# Reading an antibody interface on a Lentisphaeria nucleotidyltransferase, swap by swap

The surface this antibody Fv covered was mostly one helix, with exposed hydrophobic side chains at one end and polar ones at the other, plus nearby loops and a strand. The target was a nucleotidyltransferase family protein from a Lentisphaeria bacterium, possibly just one domain of it. Every structure and outcome here was predicted, and no affinity was measured.

Target: MTQLDRLRLLKEDILRIVRKHNADKVYVFGSCARGEDTPESDVDLLVDFNQNASLFDQVYIQNEMHSLLECKVDVVSRRGLHPYIRRRVLAEAVEL

Starting design: VH: EVQLVESGGGLIQPGGSLRLSCAASGLTFSESIMSWVRQAPGKGLEWVSVIGLYGYAFYADSVKGRFTISRDNSKNTLYLQMNSLRAEDTAVYYCARANDYLDSWGQGTLVTVSS VL: DIQMTQSPSSLSASVGDRVTITCQASQDIYKHLNWYQQKPGKAPKLLIYDATSLQTGVPSRFSGSGSGTDFTFTISSLQPEDIATYYCQQDRQAPITFGQGTRLEIK

Co-folded model of the target and the binder:
């Protein structure tokens, strides 16, 4: 089972976490989205925060995703994507 | 009652290193987001860093690459490793609990960086 | 970075006066603004969070208002123990930033 398949099985729990913290949608990017993940790979999530979100919403999502997925999880916001990687990340992202 | 007690401050020469500690009690440390804030003598407050429950951290640009925030939940202790210290790092360093806002603060530890 | 600008930088007022301090953010921070009190030689203390909400144990003479970019902190009737420097602070986004502070003294 790929990590993307695992994330899809956990979709309801993942969406509950992000919606709890001022976010609407979540996408998978990086090696998990490309099917290149290894047991050591991070899970990379792109999150669409609503207008009411604060810095702490991102921190809370990282905390709860780490607990749920039992691995290192990188959470980035659409607005916070570094310009250098933005085009690549948005092109490979897979909506959960 | 939440108590946060900073230690490890002192006088250090530019380019030196120092590690600050913050001992926490009266809270569930493993469930608390933690932060460092500093205040140069006679100046305002400057945020330094925040760390989540599992070690994910954010830093002010002025300290990125030189300072490392970390935590040891088994000891209820927050750390700040400060490398390549500069005169402008001279400040009182406060430990704070950062649950949506900085709701509990320690009394601070003074770091003086001077030749 | 979001800059936070407080006005005035210092003021003197008499016991019983209404005191107003303003804070302006360089961009929209919604309601993500907090107010802190720092008495001489002490650590800061949170008074107001999310622009308008009073922290537990804080006297009701303290209040906050505003949203977006313009925020106001008010002491309805100044007391001697309110001598302090007051800071606004945003946590809308990293880096967390503070205003430069407003030093309040009693005439």
């Amino acid at each position: 089972m790929t990590q993307l398949d695992r994330l899809r099985l956990l979709k309801e729990d993942i969406l509950r976490i992000v919606r709890k913290h001022n976010a609407d949608k979540v996408y998978v990017f990086g090696s998990c989205a490309r099917g290149e993940d290894t047991p050591e790979s991070d899970v990379d999530l792109l999150v669409d925060f609503n207008q009411n979100a604060s810095l702490f919403d991102q921190v809370y999502i990282q905390n709860e995703m780490h607990s749920l997925l039992e691995c290192k999880v990188d959470v980035v916001s659409r607005r916070g994507l570094h310009p250098y990687i933005r085009r690549r990340v948005l092109a490979e992202a897979v909506e959960l | 009652e939440v108590q946060l007690v900073e230690s490890g401050g002192g006088l250090i020469q530019p380019g030196g290193s120092l590690r600050l500690s913050c001992a926490a009690s009266g809270l569930t440390f493993s469930e608390s987001i933690m932060s460092w804030v500093r205040q140069a003598p006679g100046k305002g407050l400057e945020w330094v860093s925040v760390i989540g429950l599992y070690g994910y951290a954010f830093y002010a640009d002025s300290v990125k690459g030189r300072f490392t925030i970390s935590r040891d939940n088994s000891k209820n202790t927050l750390y700040l490793q400060m490398n390549s210290l500069r005169a402008e790092d001279t400040a009182v360093y406060y430990c704070a609990r950062a649950n949506d806002y900085l709701d509990s603060w320690g009394q601070g530890t003074l770091v003086t960086v001077s030749s | 970075d979001i800059q936070m600008t407080q006005s005035p930088s210092s003021l003197s007022a008499s016991v019983g006066d209404r005191v107003t301090i303003t804070c302006q953010a360089s961009q929209d921070i919604y309601k993500h603004l907090n107010w802190y009190q720092q008495k001489p030689g002490k650590a800061p203390k949170l008074l107001i969070y999310d622009a308008t909400s009073l922290q537990t144990g804080v006297p009701s003479r303290f209040s906050g208002s505003g949203s977006g970019t313009d925020f106001t902190f008010t002491i309805s009737s100044l007391q001697p123990e309110d001598i302090a420097t007051y800071y606004c602070q945003q946590d809308r986004q990293a880096p967390i930033t503070f205003g430069q502070g407003t030093r309040l003294e009693i005439k």

H: and L: mark the binder's heavy and light chains, and unprefixed residues belong to the target. Numbering is sequential along each chain rather than Kabat-style. The parent sequence means the best design so far.

## Trial 1

H:Y56→W, in CDR-H2, was predicted to bind far worse. The tyrosine had packed against Q62, H66 and K72, hydrogen bonding to H66 and the backbone of strand residue V73. Tryptophan lay along the helix at V59, Q62 and N63 instead. Losing that polar anchoring probably hurt in this pose.

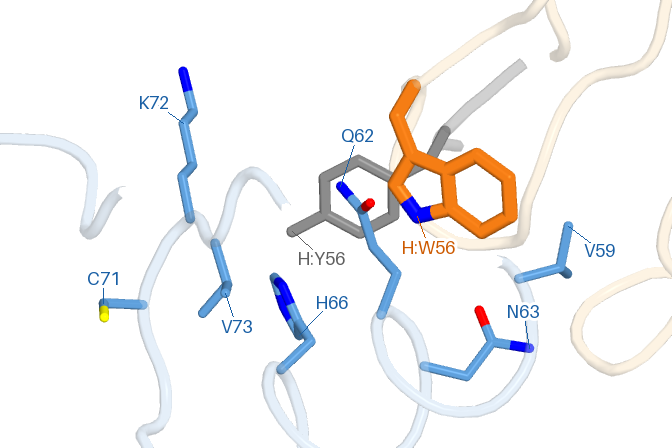
H:Y56→W near Q62, H66 and V73, with the old side chain gray, the new one orange and target residues blue. The close-ups each come from a single predicted structure, whose polar contacts are dashed; only those that persist from model to model count as bonds in the text.

## Trial 2

H:I33→V with H:G52→D came out behind in the prediction. In CDR-H1, isoleucine had covered F56, V59 and Y60, which valine only grazed. Aspartate pressed against N63, where the CDR-H2 glycine had left room, and H:L53 lost its backbone hydrogen bond to N63. Either swap could have been responsible.

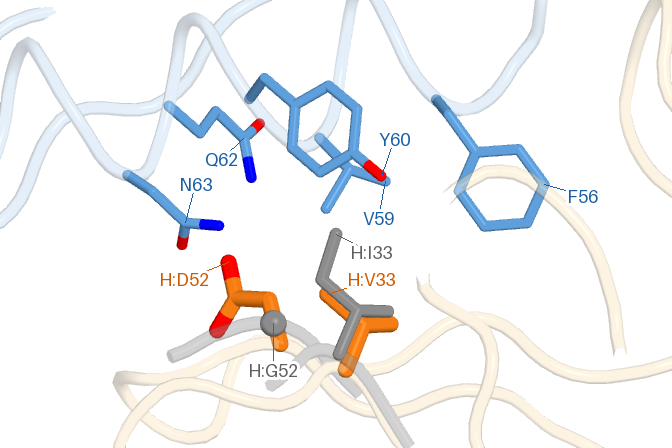
H:I33→V and H:G52→D with F56, V59, Y60 and N63.

## Trial 3

H:I33→V with H:Y56→Q was predicted to be neutral. Valine kept its packing only on V59. Glutamine gave up H66 but still lay against Q62 and K72 and bonded to the V73 backbone, suggesting that reaching the strand mattered more than having a ring.

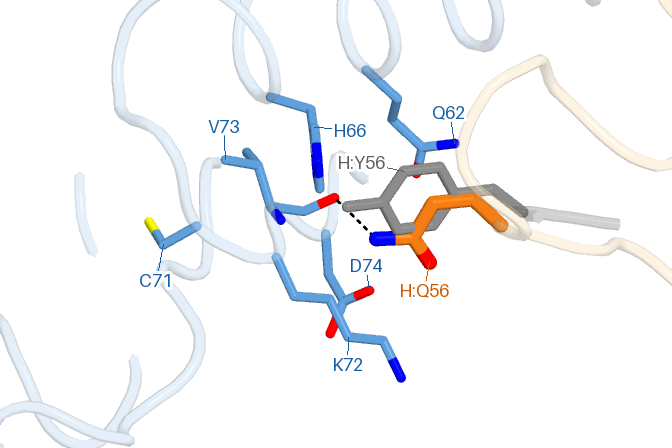
H:Y56→Q with Q62, K72 and V73.

## Trial 4

The pair H:Y56→S and L:Y30→N ranked worse. Serine kept only Q62, apparently too short to reach the strand. In CDR-L1, asparagine replaced the tyrosine's packing on N52 with hydrogen bonds to N52 and the Q51 backbone, without any net benefit for the pair.

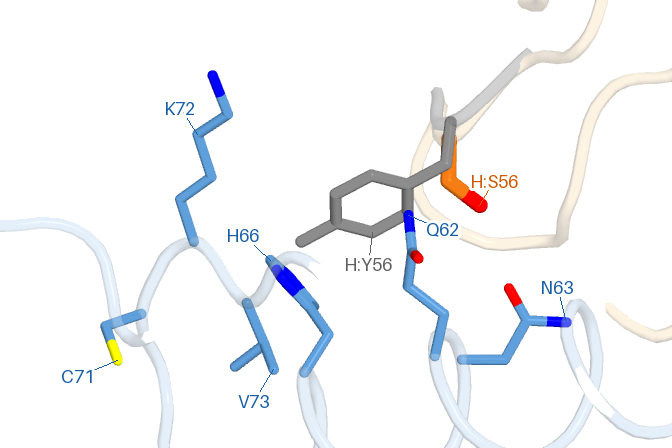
H:Y56→S with Q62, H66 and V73.

## Trial 5

H:F58→E was predicted to be harmful. This CDR-H2 phenylalanine had rested on L55, Q58 and V59, whereas glutamate found no stable partner. The light chain gained contacts, but H:L53 let go of N63. A charged group probably suited this largely hydrophobic patch poorly.

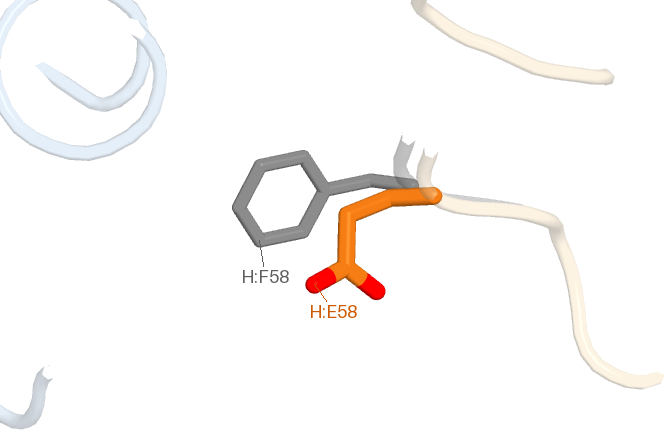
H:F58→E, with the old binder overlaid on the new pose and no target residue near enough to draw.

## Trial 6

Combining H:A98→M and L:H32→Q was predicted to be strongly deleterious. The CDR-H3 alanine had sat against F56, while the CDR-L1 histidine lined N52, A53 and S54 and bonded to the N52 backbone. The variant could not be placed reliably, so there were no new contacts to explain the drop.

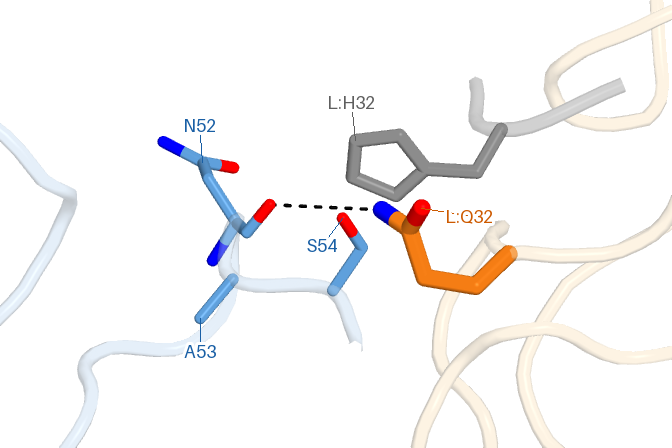
L:H32→Q with N52, A53 and S54.

## Trial 7

H:Y54→F with H:F58→S was predicted to bind worse. At H:54, phenylalanine kept the tyrosine's packing on N63 and H66. Serine abandoned the L55–V59 patch, and L:A94 also slipped off L55, making lost hydrophobic cover the likelier cause.

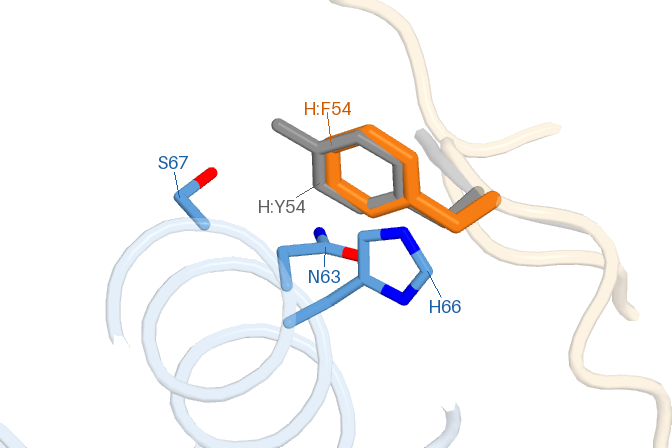
H:Y54→F with N63, H66 and S67.

## Trial 8

Together, H:L53→A and H:Y54→F were predicted to be harmless. Alanine lost the leucine's packing on N63 but kept the backbone hydrogen bond, which needs no particular side chain. Phenylalanine retained N63 and H66 and added S67. Neither the leucine's bulk nor the tyrosine's hydroxyl seemed essential.

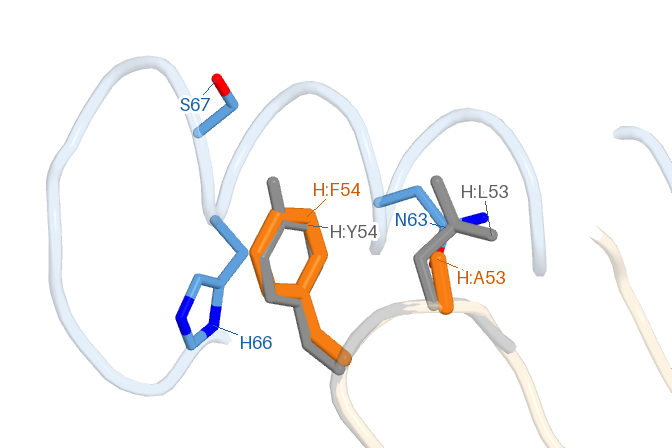
H:L53→A and H:Y54→F with N63, H66 and S67.

## Trial 9

H:G52→K plus H:Y101→H ranked worse. Lysine reached V59, Q62 and N63, even hydrogen bonding to Q62, while CDR-H3 position H:101 still only brushed F56. However, H:D100 lost its packing and backbone bond to Y60. Filling the glycine's space may have disturbed the fit elsewhere.

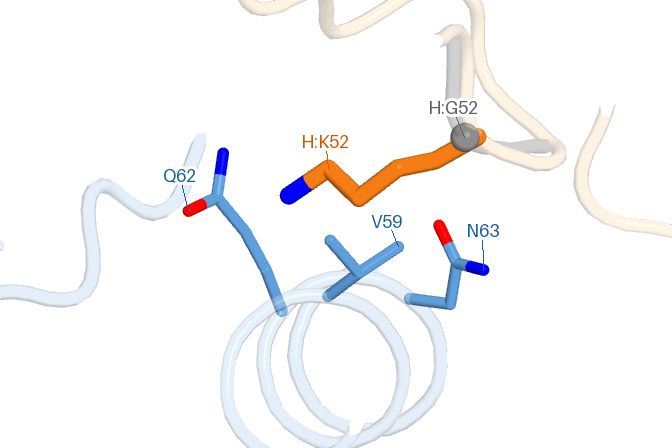
H:G52→K with V59, Q62 and N63.

## Trial 10

H:Y56→R with L:D91→S came out far behind in the prediction. Arginine engaged only Q62, losing H66, K72 and V73, and H:D100 lost its backbone bond to Y60. In CDR-L3, serine preserved the aspartate's backbone bond to L55 and packing on F56. That made arginine the stronger suspect, though it was not tested alone.

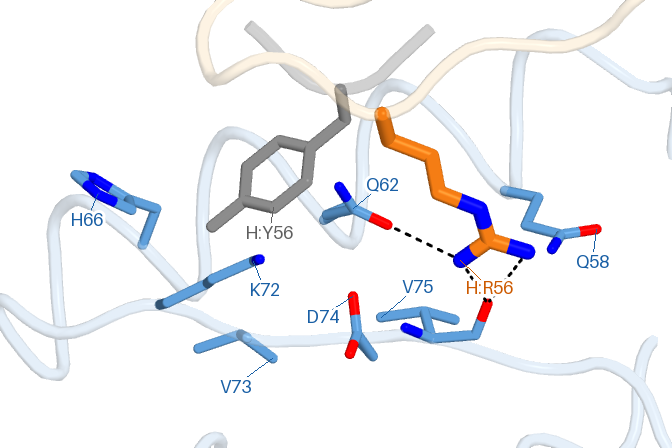
H:Y56→R with Q62, H66, K72 and V73.

## Trial 11

The swaps H:F58→L and H:D100→K were predicted to be deleterious. Leucine held L55 but not Q58 or V59. Lysine still packed on Y60, but without the aspartate's hydrogen bonds to it, and it formed no salt bridge. Both positions gave something up, so the cost could not be assigned.

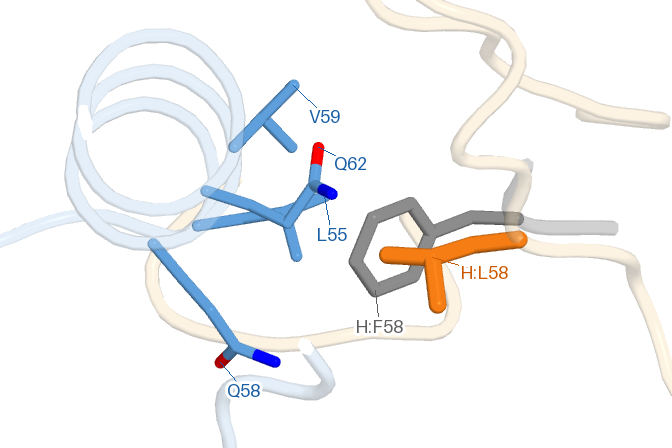
H:F58→L with L55, Q58 and V59.

## Trial 12

L:D91→Y with L:A94→Y, both in CDR-L3, was predicted to bind worse. L:Y91 kept the original contacts and added packing on S54 and L55, and L:Y94 stayed on L55 as alanine had. Meanwhile H:F58 lost L55 and V59, so the larger rings may have crowded out existing packing.

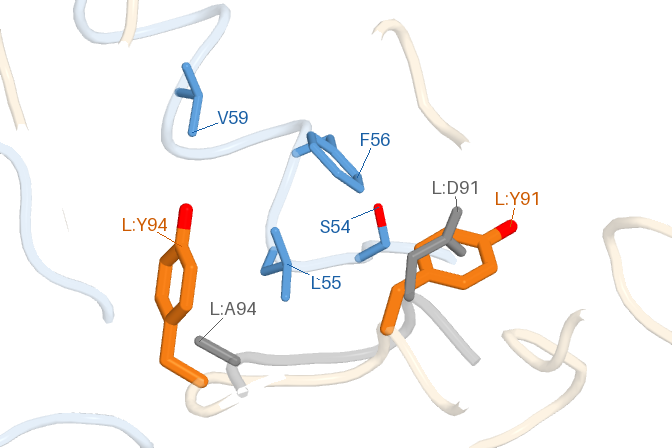
L:D91→Y and L:A94→Y with S54, L55, F56 and V59.

## Trial 13

H:G52→R ranked far worse. Glycine had only skimmed V59 and N63, and the arginine variant yielded no trustworthy pose. Together with the aspartate and lysine trials, this suggested little room here, although all these replacements added charge as well as size.

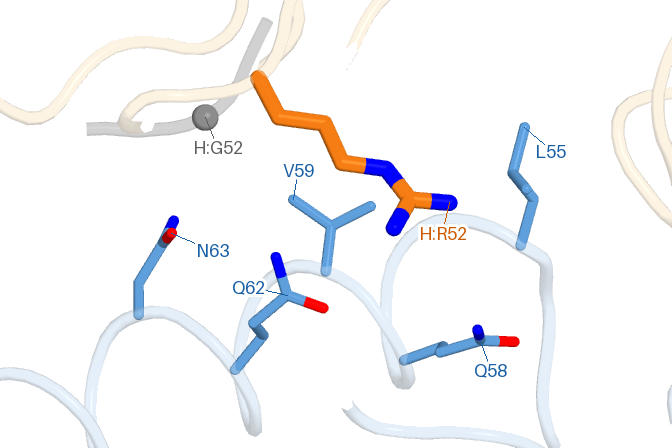
H:G52→R with V59, Q62 and N63.

## Trial 14

H:Y101→L with L:R92→L was predicted to be beneficial, and this became the parent sequence. H:101 remained marginal to F56. The CDR-L3 arginine had bonded to the Q51 and A53 backbones but sat near the likewise positive R79. Leucine lost those bonds, packed on R79 and kept the backbone bond to L55. Relief of repulsion was a plausible reason, though neither swap was isolated. CDR-H2 also shifted, with H:Y54 taking over the backbone bond to N63 from H:L53.

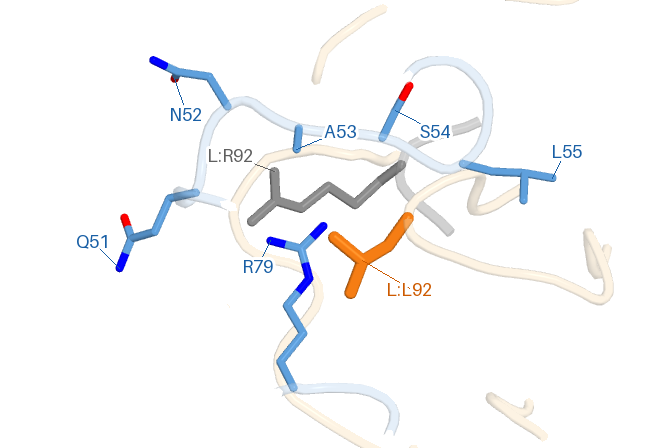
L:R92→L with Q51, A53, L55 and R79.

## Trial 15

On the new parent sequence, H:L102→H left the prediction about level and was not kept. The CDR-H3 leucine had packed on F56, while histidine made no consistent contact. That packing appeared dispensable here.

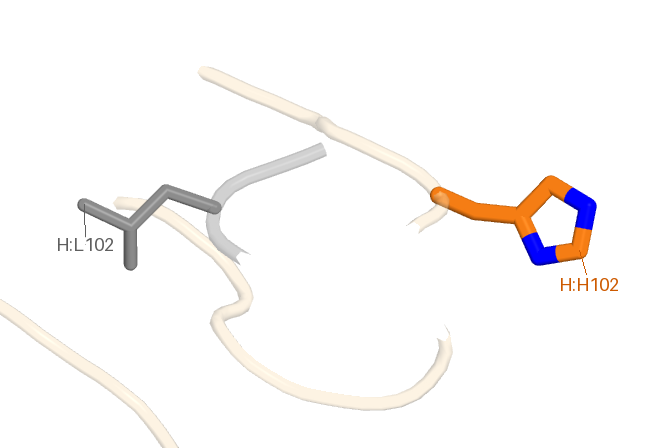
H:L102→H, with the old binder overlaid on the new pose and no target residue within drawing range.

## Trial 16

H:L102→V was predicted to be harmful. Valine only grazed F56, although contacts appeared elsewhere with K72, Q58 and R79. Since histidine had lost F56 without penalty, the contacts did not explain this result.

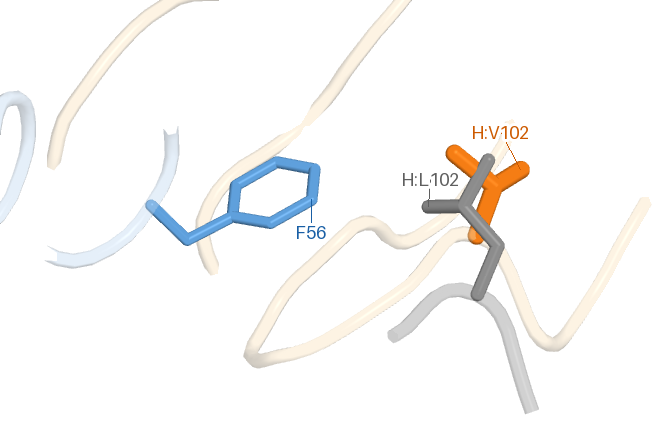
H:L102→V beside F56.

## Trial 17

H:F58→L with H:D100→R came out ahead in the prediction, and both were carried forward. In this parent sequence, H:D100 had only brushed the target. Arginine formed a salt bridge with D57, packed on Y60 and bonded to it through its own backbone. Leucine traded the phenylalanine's packing on V59 and Q62 for glancing contact with L55 and Q58, and H:L53 regained N63. The salt bridge, absent with lysine in trial 11, was the likeliest gain, though the backgrounds differed.

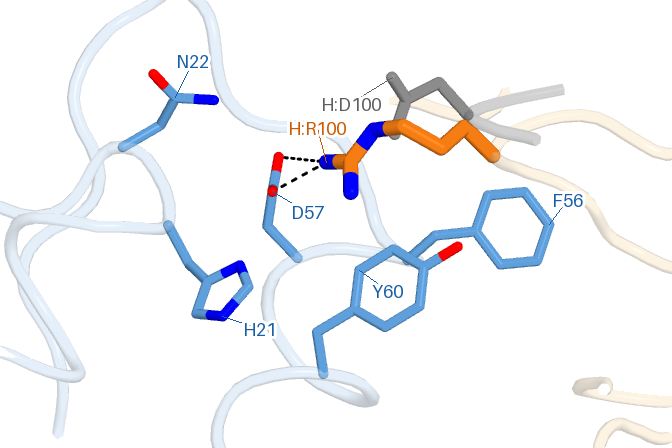
H:D100→R with F56, D57 and Y60.

## Trial 18

H:Y56→W, on the updated parent sequence, was predicted to bind better and was kept. By now the tyrosine had moved, packing on V59 and Q62 and bonding to Q58 and the V75 backbone. Tryptophan covered Q58, V59 and Q62 and hydrogen bonded to D74. Unlike in trial 1, it found a partner on the strand, which may explain the reversal.

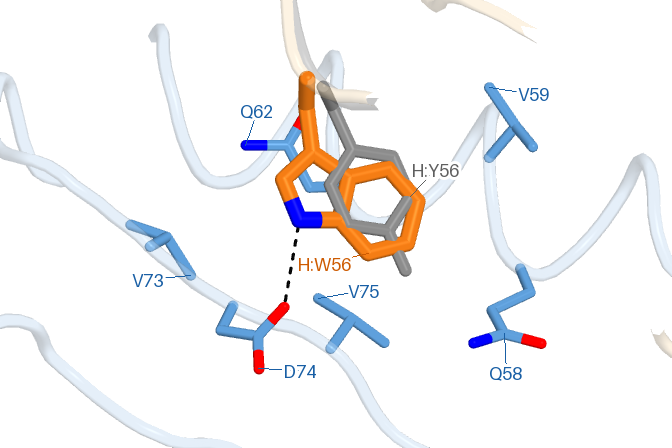
H:Y56→W with Q58, V59, Q62 and D74.

## What the predictions favored on this target

The best design carried H:Y56→W, H:F58→L, H:D100→R, H:Y101→L and L:R92→L. It was predicted to bind far better than the start, with a confidently modelled interface.

Final design: VH: EVQLVESGGGLIQPGGSLRLSCAASGLTFSESIMSWVRQAPGKGLEWVSVIGLYGWALYADSVKGRFTISRDNSKNTLYLQMNSLRAEDTAVYYCARANRLLDSWGQGTLVTVSS VL: DIQMTQSPSSLSASVGDRVTITCQASQDIYKHLNWYQQKPGKAPKLLIYDATSLQTGVPSRFSGSGSGTDFTFTISSLQPEDIATYYCQQDLQAPITFGQGTRLEIK

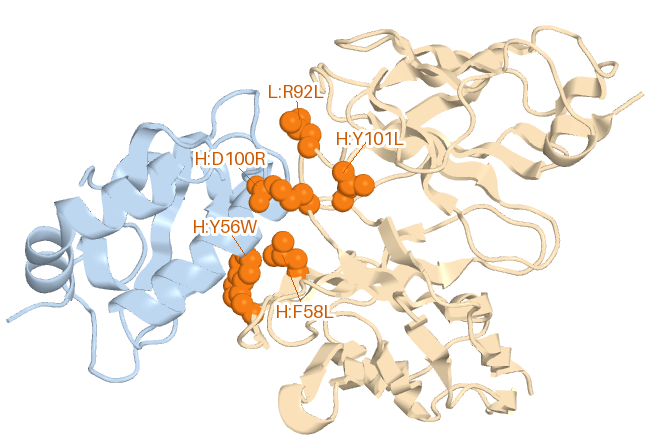
The whole final complex, with the target pale blue, the binder pale orange and side chains changed from the start as orange spheres.

The modelled core was nonpolar cover over L55, F56, V59 and Y60, supplied by H:I33, H:A98, H:L102, L:A94 and L:I96. Backbone hydrogen bonds held it in place, from L:D91 and L:L92 to L55 and from H:L53 to N63. An aromatic at H:54 covered N63 and H66, while L:H32 lined the Q51–S54 loop.

Around that core, the predictions favored arginine at H:100 facing D57 and an uncharged, hydrophobic residue at L:92 beside R79, though each arrived with a second swap. H:56 did best with a side chain able to hydrogen bond to the V73–V75 strand, and tryptophan suited it only in the later background.

The predictions argued against charged replacements for H:G52, glutamate or serine at H:58, and paired bulky rings at L:91 and L:94. Extra contacts did not help when established ones were lost elsewhere.